The target is 7-alpha-hydroxysteroid dehydrogenase from Escherichia coli. Its site combines a helix face, a strand and nearby loops, which a 64-residue minibinder meets with a helix and its first strand.

Target sequence: MFNSDNLRLDGKCAIITGAGAGIGKEIAITFATAGASVVVSDINADAANHVVDEIQQLGGQAFACRCDITSEQELSALADFAVSKLGKVDILVNNAGGGGPKPFDMPMARFSPCL

Starting binder: PPPDTPIDVEVPPEDRDVVADLLRRAAAAAGVPRRRVRRIIRRNRITVRPAADPNAEEEEIEVD

All structures and binding outcomes here are computed, and none has been measured. Mutations are always in the binder, and each mutant is built from and compared with the best design so far.

## Mutant 1

Q: Binder E10 pairs backbones with target L92 and touches L92 and M108; binder R45 has no steady contact. Does E10D/R45Q strengthen or weaken the complex?

A: Neither, as predicted. The pose shifts, and the shorter aspartate loses the packing but keeps the backbone hydrogen bond, which may matter more.

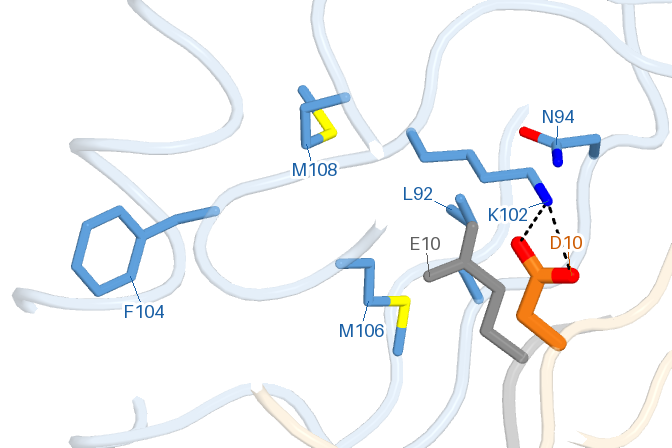
E10D near target L92 and M108, with the old side chain gray, the new one orange and target residues blue. Throughout, dashed lines are the polar contacts of just the one model drawn; the text goes by what most predictions agree on, which may be fewer bonds.

## Mutant 2

Q: Binder V11 grazes target D90 and I91, while helix residue A26 sits against target E26 and I27. Is it true that V11I/A26I would leave binding unaffected?

A: No, predicted binding drops sharply. No reliable pose emerges. Branched isoleucine may crowd the facing helices at position 26, though V11I could also be responsible.

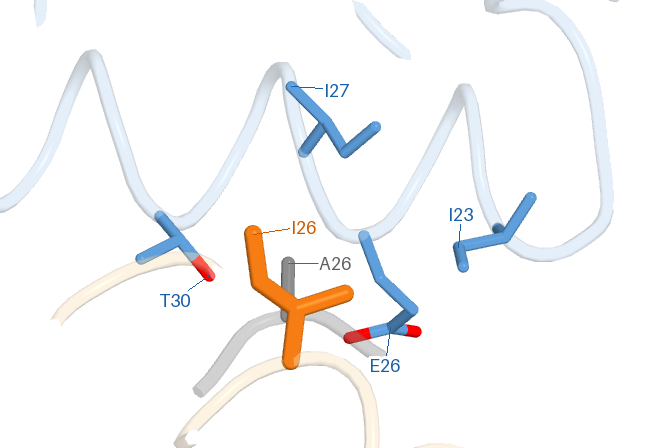
A26I beside target I23, E26, I27 and T30.

## Mutant 3

Q: Binder L23 rests on target I27 and F31. Might L23M/R45L bind more poorly?

A: No, binding should be similar. Despite a shifted pose, flexible methionine covers the same hydrophobic pair, and position 45 stays unengaged.

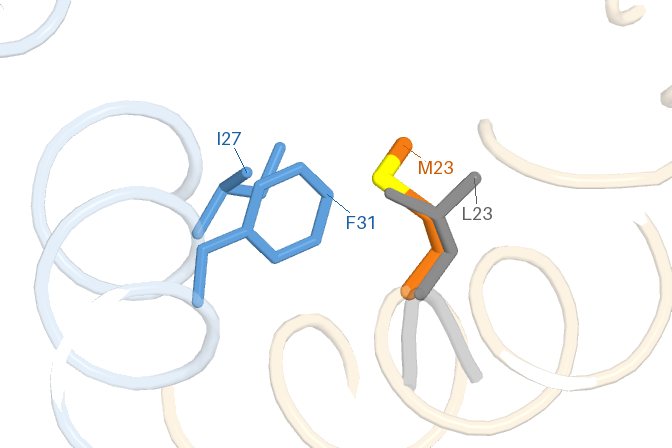
L23M beside target I27 and F31.

## Mutant 4

Q: Binder loop residues A51 and A56 make no lasting contact. Claim: A51S/A56S binds better. Agree or disagree?

A: Disagree; the prediction is about equal. Neither serine finds a steady partner on the target.

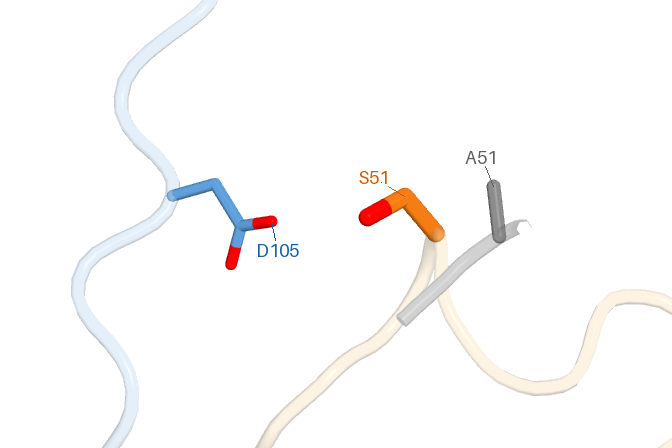
A51S near target D105, with the old binder overlaid on the new pose.

## Mutant 5

Q: Neither R49, in the binder's third strand, nor its loop residue E60 engages the target. Would R49L/E60M outcompete the best design so far?

A: Plausibly not; they are modelled as evenly matched. The pose moves, but neither hydrophobic replacement settles onto the target.

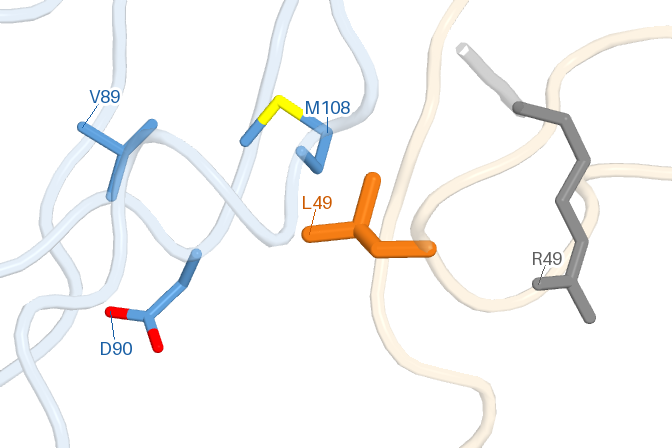
R49L near target V89, D90 and M108, old binder overlaid.

## Mutant 6

Q: Binder V48, in that same strand, also lacks steady contact. Does V48A/E60N strengthen or weaken the complex?

A: It is predicted to do neither. The pose shifts, with both positions still outside the interface.

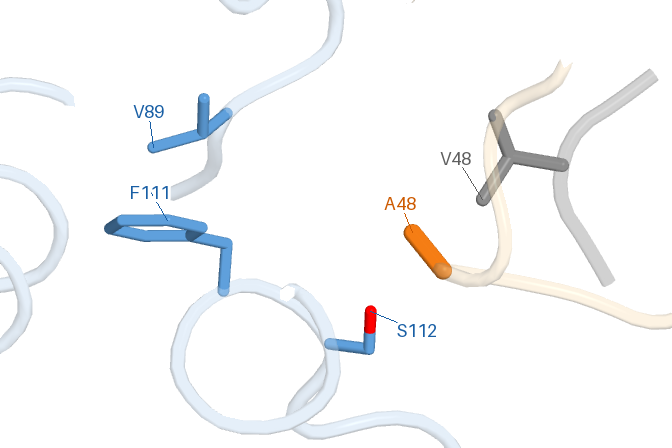
V48A near target V89, F111 and S112, old binder overlaid.

## Mutant 7

Q: V9, in the binder's first strand, nestles against target V93; binder A56 is unengaged. Is it true that V9W/A56N would leave binding unaffected?

A: No, binding is expected to drop. Tryptophan meets target M108 instead, the pose shifts, and binder I7 and D8 lose their contacts. Binder N56 stays unengaged, so the likelier cause is a ring too bulky for valine's place.

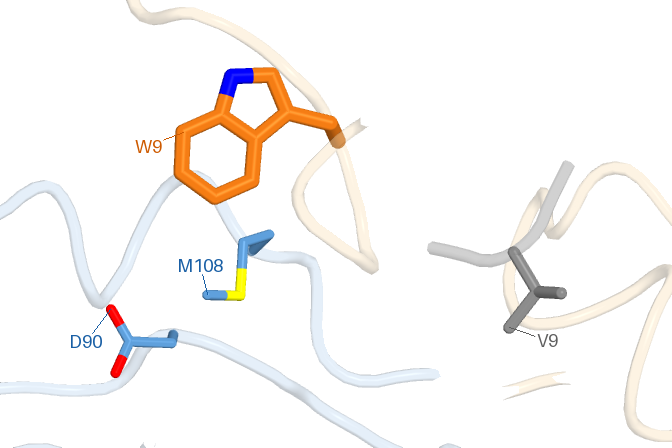
V9W near target D90 and M108, old binder overlaid.

## Mutant 8

Q: Binder D8 pairs backbones with target N94, and binder D15 forms a salt bridge with target K12. Might D8Y/D15E bind more poorly?

A: No, similar binding is expected. Both interactions survive a pose shift. Tyrosine adds packing against target P101 and P103, perhaps offset by binder E14 losing its own bridge to K12.

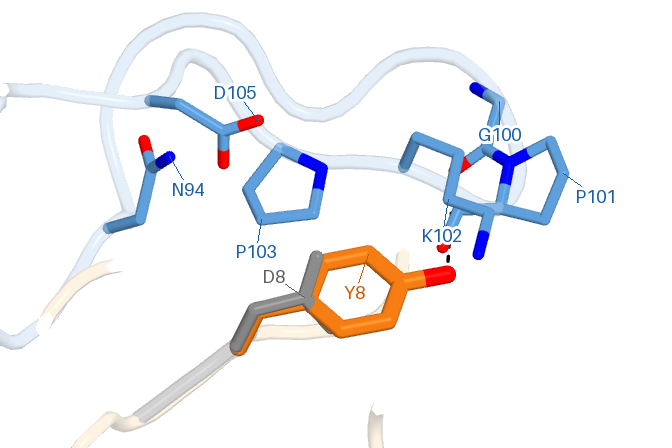
D8Y beside target N94, P101 and P103.

## Mutant 9

Q: Binder T47, in the third strand, and A51 have no stable contacts. Claim: T47N/A51L binds better. Agree or disagree?

A: Disagree; computed binding is about equal. In a shifted pose, N47 brushes target M108 and binder I46 and V48 gain packing, without evident benefit.

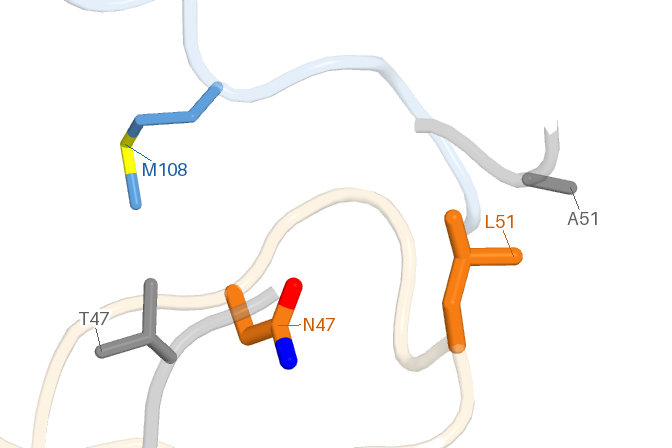
T47N/A51L with target M108, old binder overlaid.

## Mutant 10

Q: Binder I40 and P50, in the second and third strands, lack steady target contacts. Would I40T/P50L outcompete the best design so far?

A: Yes, by a large predicted margin, and both mutations carry forward. L50 reaches target I23, binder V19 meets target L9, and T40 remains unengaged. Added hydrophobic packing or a backbone freed from proline may help, but neither mutation is tested alone.

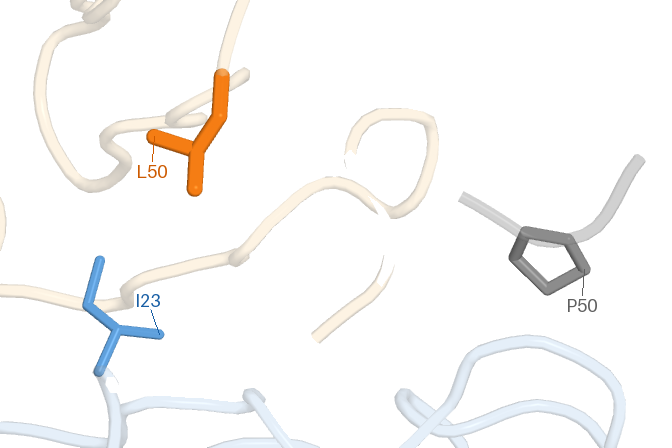
P50L beside target I23, old binder overlaid.

## Mutant 11

Q: Binder helix residue A27 just reaches target I23, while R39, in the second strand, is unengaged. Does A27L/R39L strengthen or weaken the complex?

A: It strengthens the modelled complex, and both mutations are kept. Binder L27 and V32 now cover target I23 in place of binder I7 and L50. That may bury it better, though L39 could contribute without any steady contact.

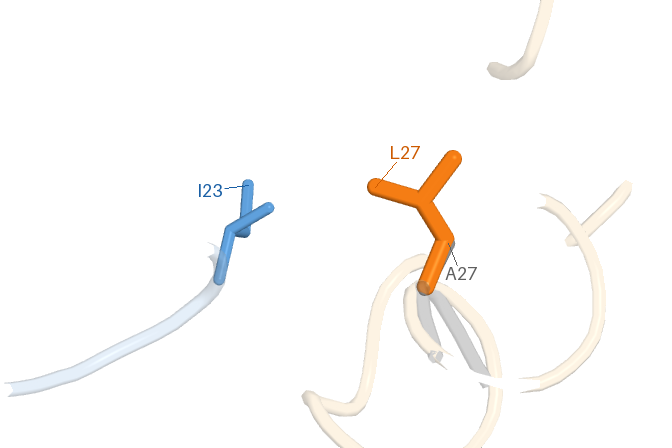
A27L beside target I23.

## Mutant 12

Q: On the binder helix, E14 forms a salt bridge with target K12, and A29 touches target E26. Is it true that E14Y/A29R would leave binding unaffected?

A: No, predicted binding falls steeply. Tyrosine hydrogen-bonds to the backbone of target N6, and arginine only skims target E26 and T30. The pose shifts: binder D8 loses its pairing, and binder I46 pairs with the target strand. Lost charge, added bulk or both may be responsible.

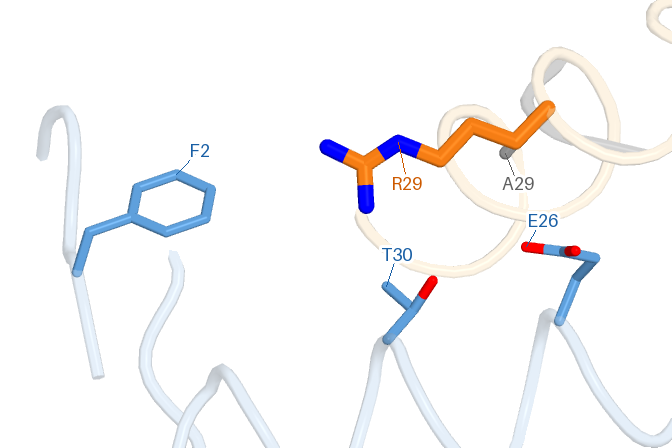
A29R near target F2, E26 and T30.

## Mutant 13

Q: Binder D8 bonds to target N94, and binder L23 contacts target I27 and F31. Might D8N/L23I bind more poorly?

A: No, binding is predicted to be similar. Asparagine keeps the pairing and adds a hydrogen bond to N94. Isoleucine loses I27 but holds F31, which binder V19 now joins, possibly compensating.

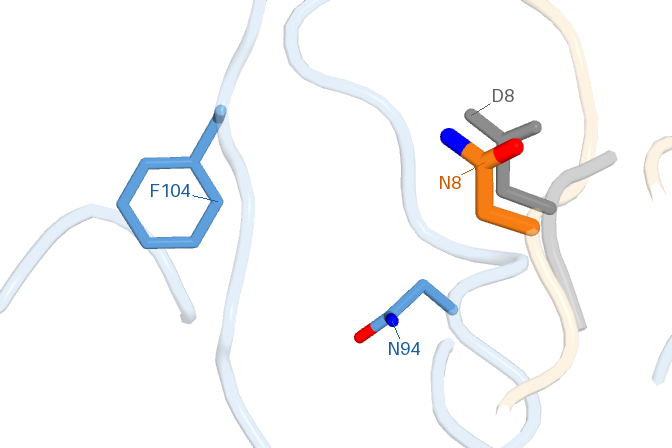
D8N beside target N94 and F104.

## Mutant 14

Q: Binder loop residue T5 touches target G98, and binder A26 now fits against target E26, I27 and T30. Claim: T5D/A26M binds better. Agree or disagree?

A: Disagree; it is predicted to bind worse. Both positions keep their contacts, and aspartate bonds to the backbone of target G99. However, binder L22 loses target F31, and binder R25 loses target D5 and T30. Methionine may wedge the helices apart, although T5D cannot be excluded.

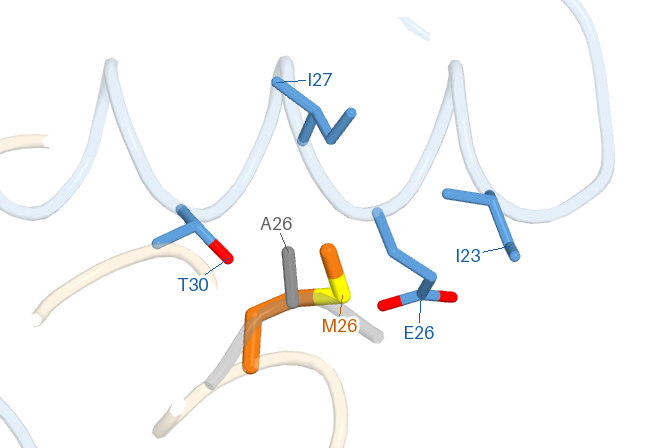
A26M beside target I23, E26, I27 and T30.

## Mutant 15

Q: Binder L27 leans on target I23; binder loop residue E57 is unengaged. Would L27A/E57P outcompete the best design so far?

A: Plausibly not; the predictions look even. Alanine hardly reaches I23, but binder I7 returns to cover it, and proline stays unengaged. Leucine therefore seems dispensable here.

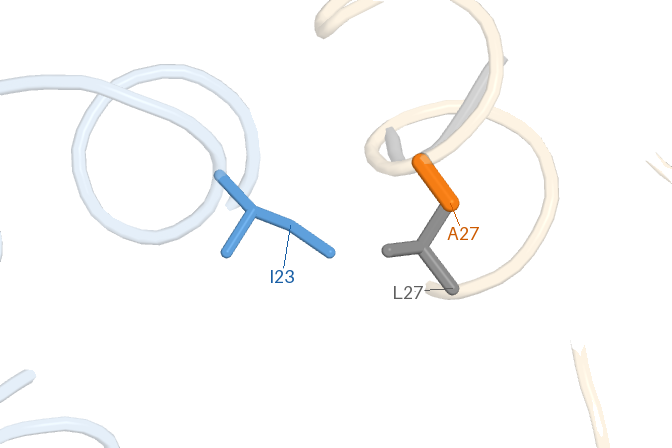
L27A beside target I23.

## Mutant 16

Q: Binder loop residues T5 and P12 lie against target G98 and D90, respectively. Does T5S/P12T strengthen or weaken the complex?

A: Neither, by prediction. Serine lets go of G98 and threonine only grazes D90, suggesting these contacts contribute little.

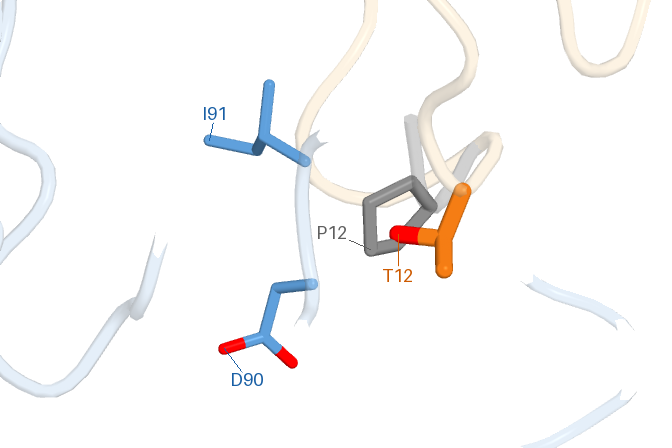
P12T near target D90 and I91.

## Mutant 17

Q: Binder E10 pairs with target L92 and touches M108; binder V18 contacts target L7 and L9. Is it true that E10F/V18A would leave binding unaffected?

A: Yes, modelled binding is essentially unchanged. Phenylalanine keeps the backbone bond and rests against L92. Alanine retains only L7, but binder V19 picks up L9, perhaps filling the gap.

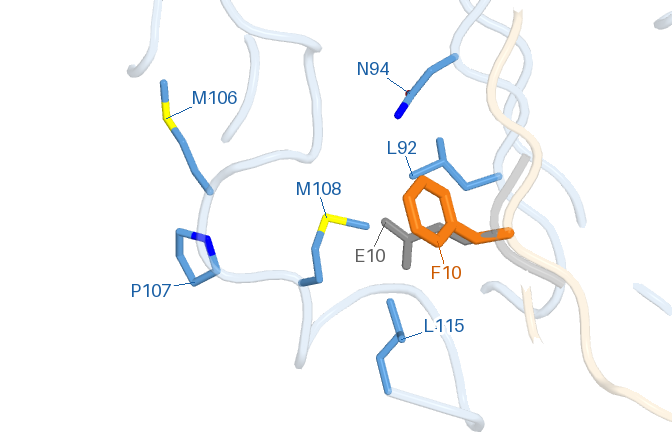
E10F near target L92, N94 and M108.

## Mutant 18

Q: Binder V9 sits against target V93, and binder V11 brushes target D90 and I91. Might V9E/V11S bind more poorly?

A: Yes, much poorer binding is expected. Neither replacement holds a contact, binder T5, I7 and D8 lose theirs, and binder I46 pairs with the target strand in a shifted pose. Polar side chains probably suit this hydrophobic stretch poorly, especially a charge that is costly to bury.

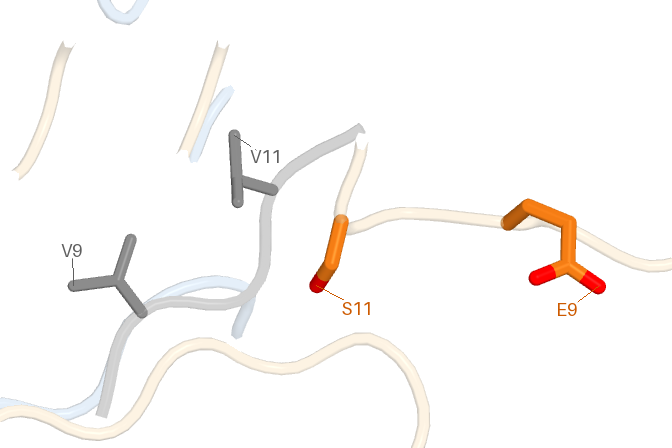
V9E/V11S, old binder overlaid, with no target residue close enough to draw.

## What the target wants

The best design overall carries A27L/R39L/I40T/P50L and is predicted to bind far better than the start.

Final binder: PPPDTPIDVEVPPEDRDVVADLLRRALAAAGVPRRRVRLTIRRNRITVRLAADPNAEEEEIEVD

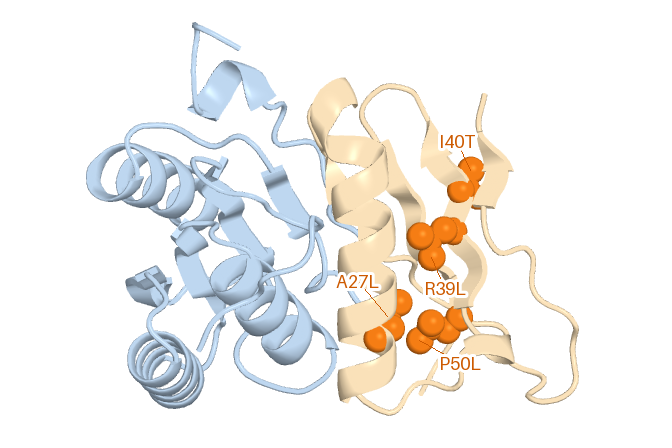
The final complex, with the target pale blue, the binder pale orange and changed side chains as orange spheres.

The predictions favor a binder strand whose positions 8 and 10 pair with target N94 and L92. These backbone bonds tolerate varied side chains. Valine looks safest at 9 and 11, since every mutant altering either fares worse, though always with a second mutation present.

On the binder helix, they favor hydrophobic residues at 22 and 23 against the patch around target F31, with leucine, methionine or isoleucine accepted at 23. The best design also keeps acidic residues near target K12 and binder R25 opposite target D5. Both improvements bring new hydrophobic contact with target I23, from binder position 50 and then 27 and 32, though no single mutation earns the credit.

Above all, the predictions favor keeping alanine at binder positions 26 and 29, where the helices meet, and avoiding bulk or charge at position 9.